# Binder substitutions against a TIGR02757 family protein

The target is a TIGR02757 family protein from Bacteroidota.

Target sequence: MKDIKAYLDEKVAQYNRPNFIKDDPISLPHSLSKAADREIIGFWVAVLAWGRRASIIKSGKRLLELMDYAPHDFIVNHEEADRKAFLDFKHRTFQPTDALYFLHWLQQYYQKEDSLEQAFARHLGPEDEHVGPALLGFEQDFFALEEAPQRTRKHIATPARKSACKRLNMFLRWMVRRDEAGVDFGLWRQISPAQLLLPLDVHVGRQARTLGLLKRTKDDWAACLELGQAARTLSAEDPAKYDFALFGMGVEGELL

Starting minibinder: GNIVKISQEEFVEEIYDIYEMDIDEVRKLVKAFVEQEGLDLNGDTEVDLDELVERFDKFYNAVQ

The structures and binding effects described here, however plausible, are computed predictions and not measurements.

## Round 1: E20->M

The binder's E20 sits in the loop after helix 1. It forms a salt bridge with the target's R167 and packs against A157, K166 and R167. It also hydrogen-bonds to the target backbone at K166, while its own backbone bonds to S163.

With E20->M modelled, the verdict is strongly detrimental relative to the starting design, which remains the incumbent, or best design so far. The variant has no reliable docked arrangement from which to read contacts. Methionine is long and flexible like glutamate but has no carboxylate, so the likely problem is the loss of charge pairing and hydrogen bonding.

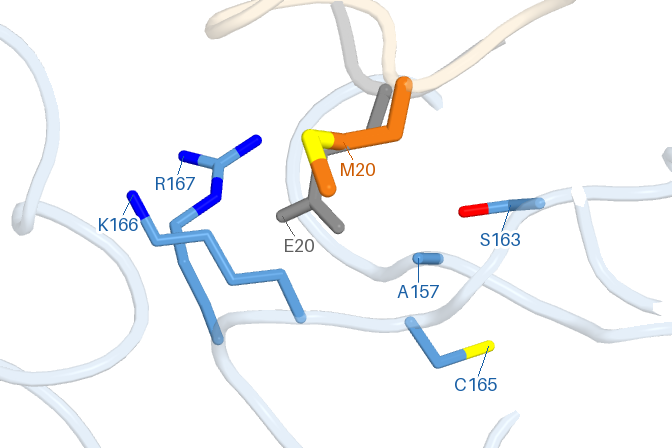
Close-up of E20->M, with the old side chain in gray, the new one in orange and target residues A157, S163, C165, K166 and R167 in blue. The close-ups each come from a single predicted structure, whose polar contacts are dashed; some don't hold up in repeat predictions, and the text doesn't count them.

## Round 2: E20->V

The same binder glutamate, with its salt bridge to the target's R167, now gives way to a short, branched valine. When it comes to E20->V, predicted binding gets far worse, and the incumbent stays.

Again the binder cannot be placed with confidence. Valine may be too short to fill the site, but the simpler inference is that it lacks the same polar group as methionine.

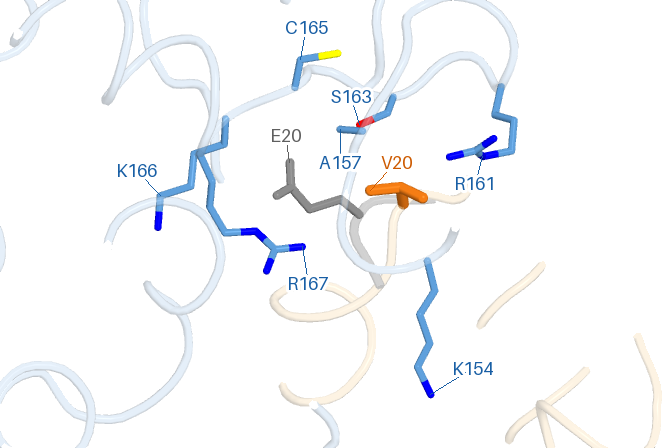
E20->V, shown with target residues including A157, S163, K166 and R167.

## Round 3: E20->L

Leucine is closer in size to the binder's E20, which lies against the target's A157, K166 and R167. What E20->L does to predicted binding is reduce it sharply, so it is dropped.

No dependable complex emerges here either. Three hydrophobic side chains of different shapes give the same result, which suggests that packing cannot replace a carboxylate that pairs with an arginine and accepts backbone hydrogen bonds.

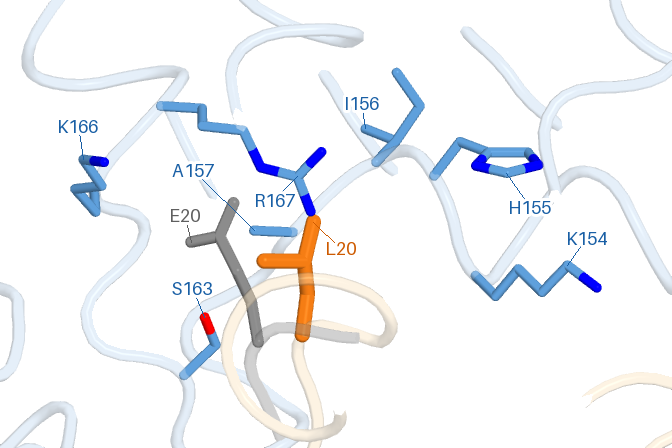
E20->L, shown with target residues including K154, A157, S163, K166 and R167.

## Round 4: I18->M

The binder's I18, in helix 1, packs against the target's W50 and uses its backbone to hydrogen-bond with R167. The modelled grip of the I18->M variant is about as tight as before, and the incumbent is unchanged.

Methionine keeps both interactions and also reaches the target's T93. Extra nonpolar contact alone appears to be worth little here.

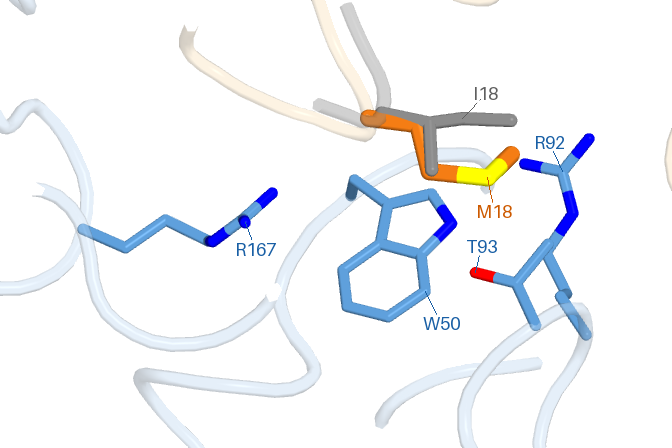
I18->M beside the target's W50, R92, T93 and R167.

## Round 5: N61->D

In the binder's helix 3, N61 rests against the target's R151 and hydrogen-bonds to K154. If N61->D is tested, it is predicted to come out ahead of the incumbent, and it is carried forward.

Aspartate still rests against R151 and now forms salt bridges with both R151 and K154. Elsewhere, the binder's I23 comes to pack against the target's K218. Asparagine and aspartate have nearly the same shape, so the gain probably comes from putting a negative charge beside two positive ones.

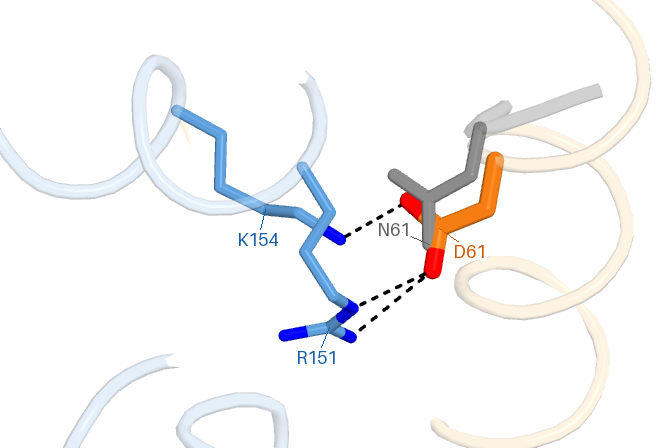
N61->D beside the target's R151 and K154.

## Round 6: Y60->Q

The neighboring binder residue, Y60, packs against the target's K154. For Y60->Q, the computed verdict is detrimental, and tyrosine stays.

Glutamine trades that packing for a hydrogen bond to K154. Other contacts appear, including a salt bridge from the binder's D17 to the target's K166, but they do not make up the loss. An aromatic ring offers a broad surface for the hydrocarbon part of a lysine, and this may matter more than another polar partner when the binder's D57 and D61 already pair with K154.

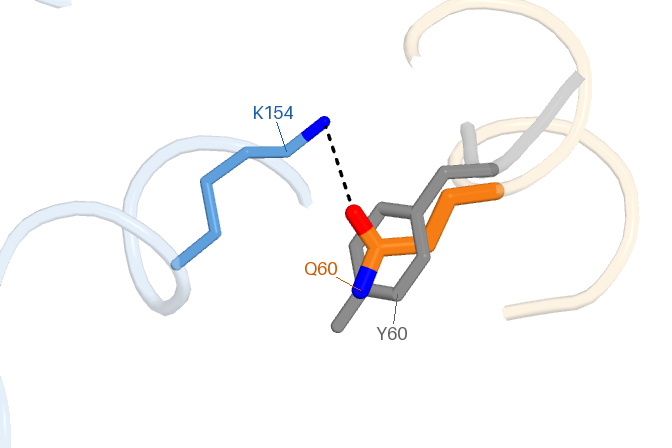
Y60->Q beside the target's K154.

## Round 7: E14->S

The binder's E14, in helix 1, forms a salt bridge with the target's R92 in the starting design but only grazes it in the incumbent. As for E14->S, predicted binding stays about where it was, and the substitution is not kept.

Serine makes no lasting contact with the target. The binder's I23 and D61 also lose their packing against K218 and R151, respectively, at no evident cost. A salt bridge that comes and goes between models is probably a minor contributor.

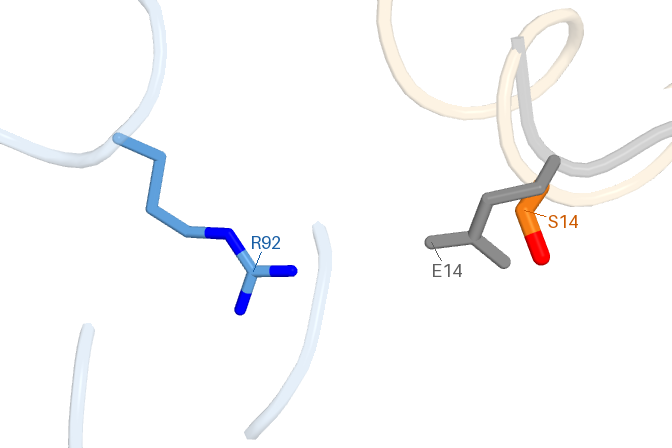
E14->S near the target's R92.

## Round 8: E35->K

E35 lies in the binder's helix 2 and has no consistent partner on the target. What E35->K does to computed binding is essentially nothing, so the incumbent stands.

Lysine likewise stays clear of the target, although the packing of the binder's I23 against K218 disappears. The charge reversal is presumably tolerated because it lies away from the interface.

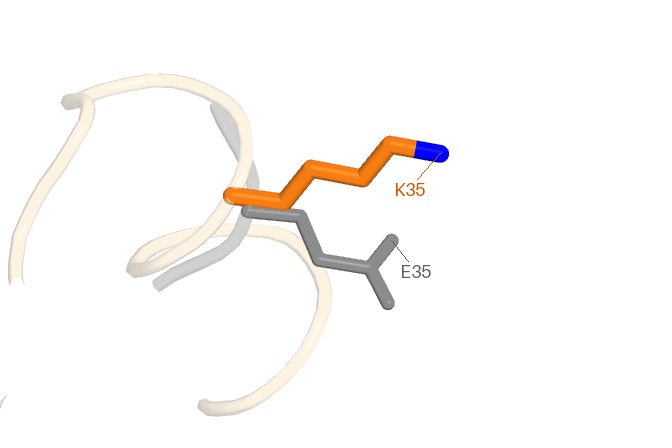
E35->K, with no target residue close enough to be drawn.

## Round 9: N2->I

N2, in a loop at the binder's N-terminus, only brushes the target's R52. The predicted grip of the N2->I variant is no tighter or looser than the incumbent's, and it is not adopted.

Isoleucine makes the same glancing contact, apparently too slight for hydrophobicity to help. The binder's E20 gains a hydrogen bond to the target backbone at R167, without a clear benefit.

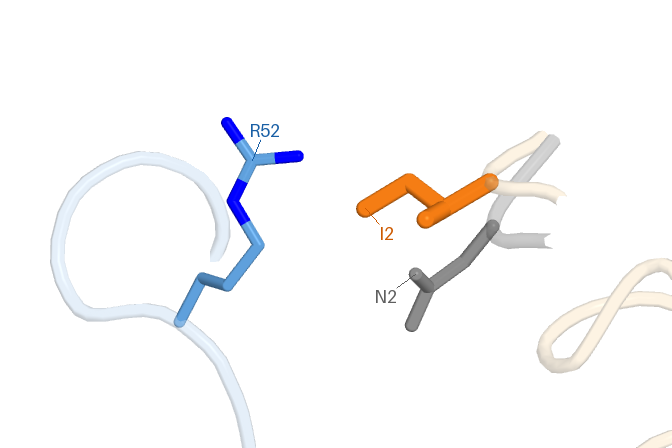
N2->I near the target's R52.

## Round 10: D24->H

The binder's D24, in helix 2, forms a salt bridge with the target's K218. If D24->H is tested, it is expected to come out behind the incumbent, so aspartate is retained.

Histidine hydrogen-bonds to K218 and packs against it, but the salt bridge is gone. Histidine is mostly uncharged at neutral pH, and the likely lesson mirrors round 5: an acid serves this lysine better than a neutral hydrogen-bonding partner.

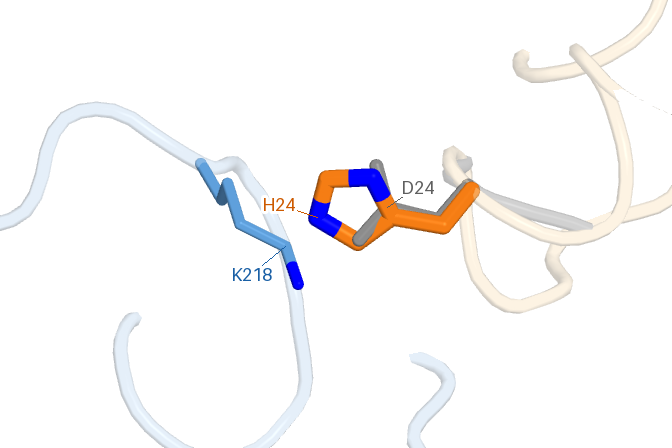
D24->H beside the target's K218.

## Round 11: N2->S

The binder's N2, on the fringe of the target's R52, now becomes a small polar serine. With N2->S modelled, the change proves inconsequential and is set aside.

Serine also just skims R52, and E20 gains the same backbone bond as in round 9. Since asparagine, isoleucine and serine perform alike, this position seems to contribute little.

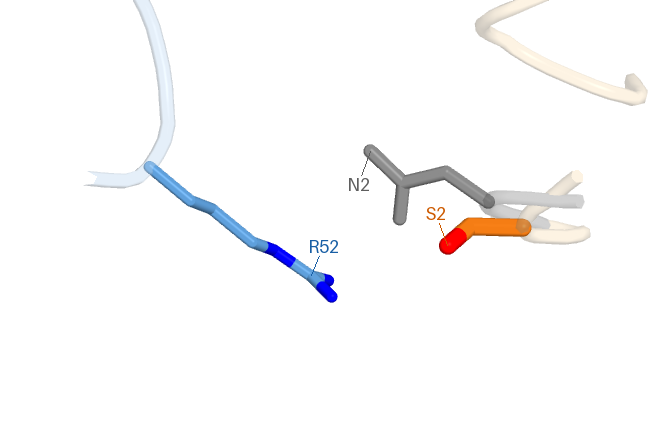
N2->S near the target's R52.

## Round 12: I18->E

The binder's I18 still packs against the target's W50 and bonds through its backbone to R167. When it comes to I18->E, predicted binding gets better, and this variant, which also carries D61, becomes the incumbent.

Glutamate keeps both interactions and packs against the target's T93. It adds a salt bridge with R92 and hydrogen bonds to the side chain and backbone of T93. Nearby, the binder's D17 gains a salt bridge and a backbone hydrogen bond with K166, and Y19 settles against T93.

Methionine also reached T93 without a predicted gain, which points to the carboxylate as the useful feature. Glutamate's methylene groups can preserve the packing while its tip engages polar neighbors.

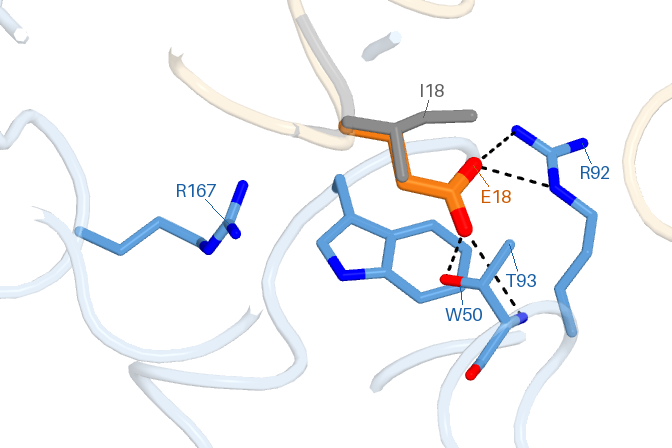
I18->E beside the target's W50, R92, T93 and R167.

## Round 13: I3->L

I3 sits in the binder's first strand and does not steadily touch the target. The effect of I3->L on predicted binding is essentially nil, and isoleucine stays.

Leucine finds no stable target partner either, as one might expect from an exchange of similar hydrophobic residues outside the interface.

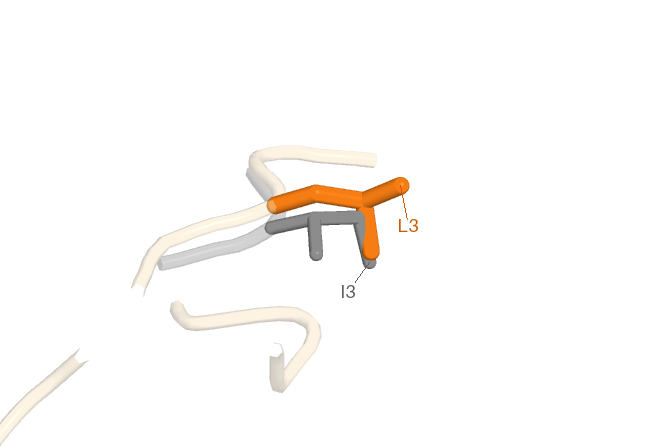
I3->L, with no target residue near enough to be shown.

## Round 14: Y16->R

The binder's Y16, in helix 1, packs against the target's D219 and hydrogen-bonds to its backbone. The modelled grip of the Y16->R variant is tighter than before, and it becomes the incumbent, retaining E18 and D61.

Arginine makes only faint contact with the target's V202 and D219. The binder's E20 gains a hydrogen bond to the backbone of R167, while D17 loses both its links to K166. These contacts do not explain the gain, since the same E20 bond appears in rounds 9 and 11 without one. Longer-range attraction to the acidic D219 is possible, but no salt bridge is seen.

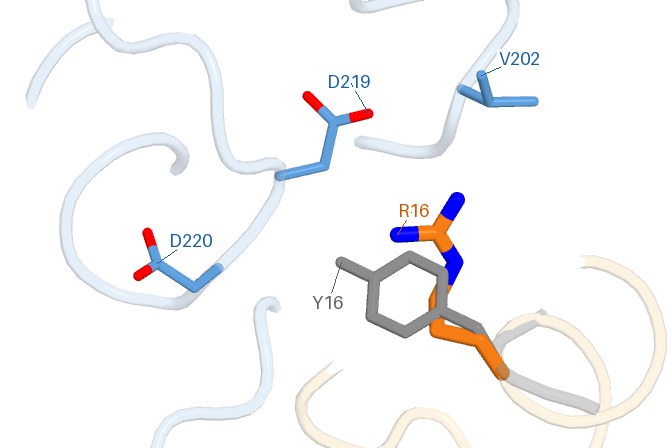
Y16->R near the target's V202, D219 and D220.

## Round 15: Y19->F

The binder's Y19, in helix 1, packs against the target's T93 and K154. If Y19->F is tested, it is predicted to come out level with the incumbent, which is kept.

Phenylalanine preserves both contacts, suggesting that the ring does the work and the hydroxyl is dispensable.

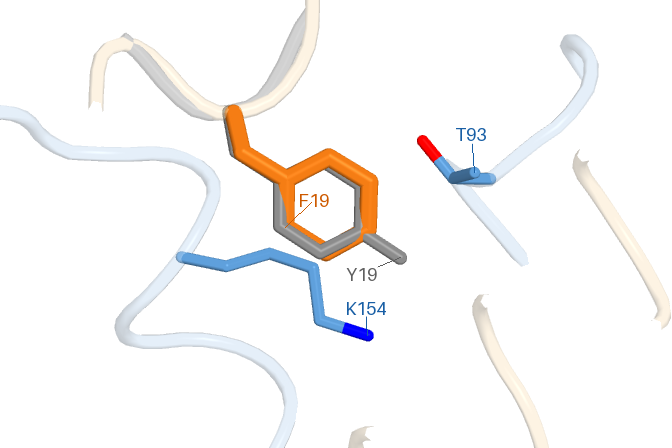
Y19->F beside the target's T93 and K154.

## The resulting design

The best design overall carries N61->D, I18->E and Y16->R. It is predicted to bind far better than the starting design, and its interface is modelled with confidence.

Final sequence: GNIVKISQEEFVEEIRDEYEMDIDEVRKLVKAFVEQEGLDLNGDTEVDLDELVERFDKFYDAVQ

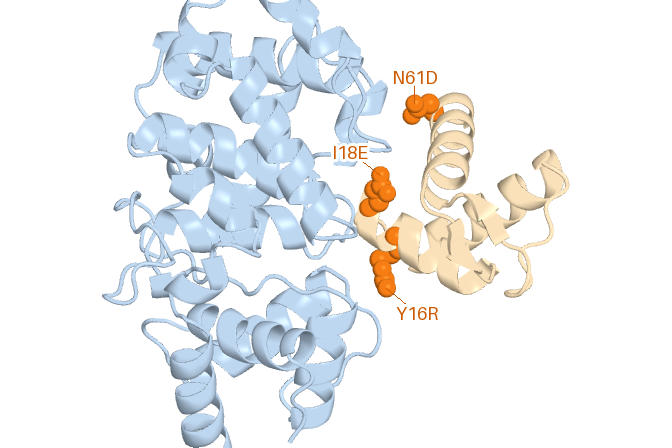
The whole final complex, with the target in pale blue, the binder in pale orange and the side chains that differ from the start as orange spheres.

## What this target wants from a binder

The predictions favor acidic side chains placed against the target's lysines and arginines. The binder's E20 is the most sensitive position tried, pairing with R167 and bonding to the target backbone from C165 to R167. Glutamate at binder position 18 suits the W50, R92 and T93 patch, aspartate at 61 suits R151 and K154, and aspartate at 24 suits K218. The binder's D22, D50, E54 and D57 form further salt bridges, though their individual value is untested.

The predictions also favor keeping rings against the target's K154: tyrosine at binder position 60, and tyrosine or phenylalanine at 19. Arginine is preferred over tyrosine at 16, for uncertain reasons. Binder positions 2, 3, 14 and 35 tolerate the substitutions tried. The changes to avoid are hydrophobic replacements for E20, and trading the charge of D24 or the ring of Y60 for a neutral hydrogen-bonding side chain.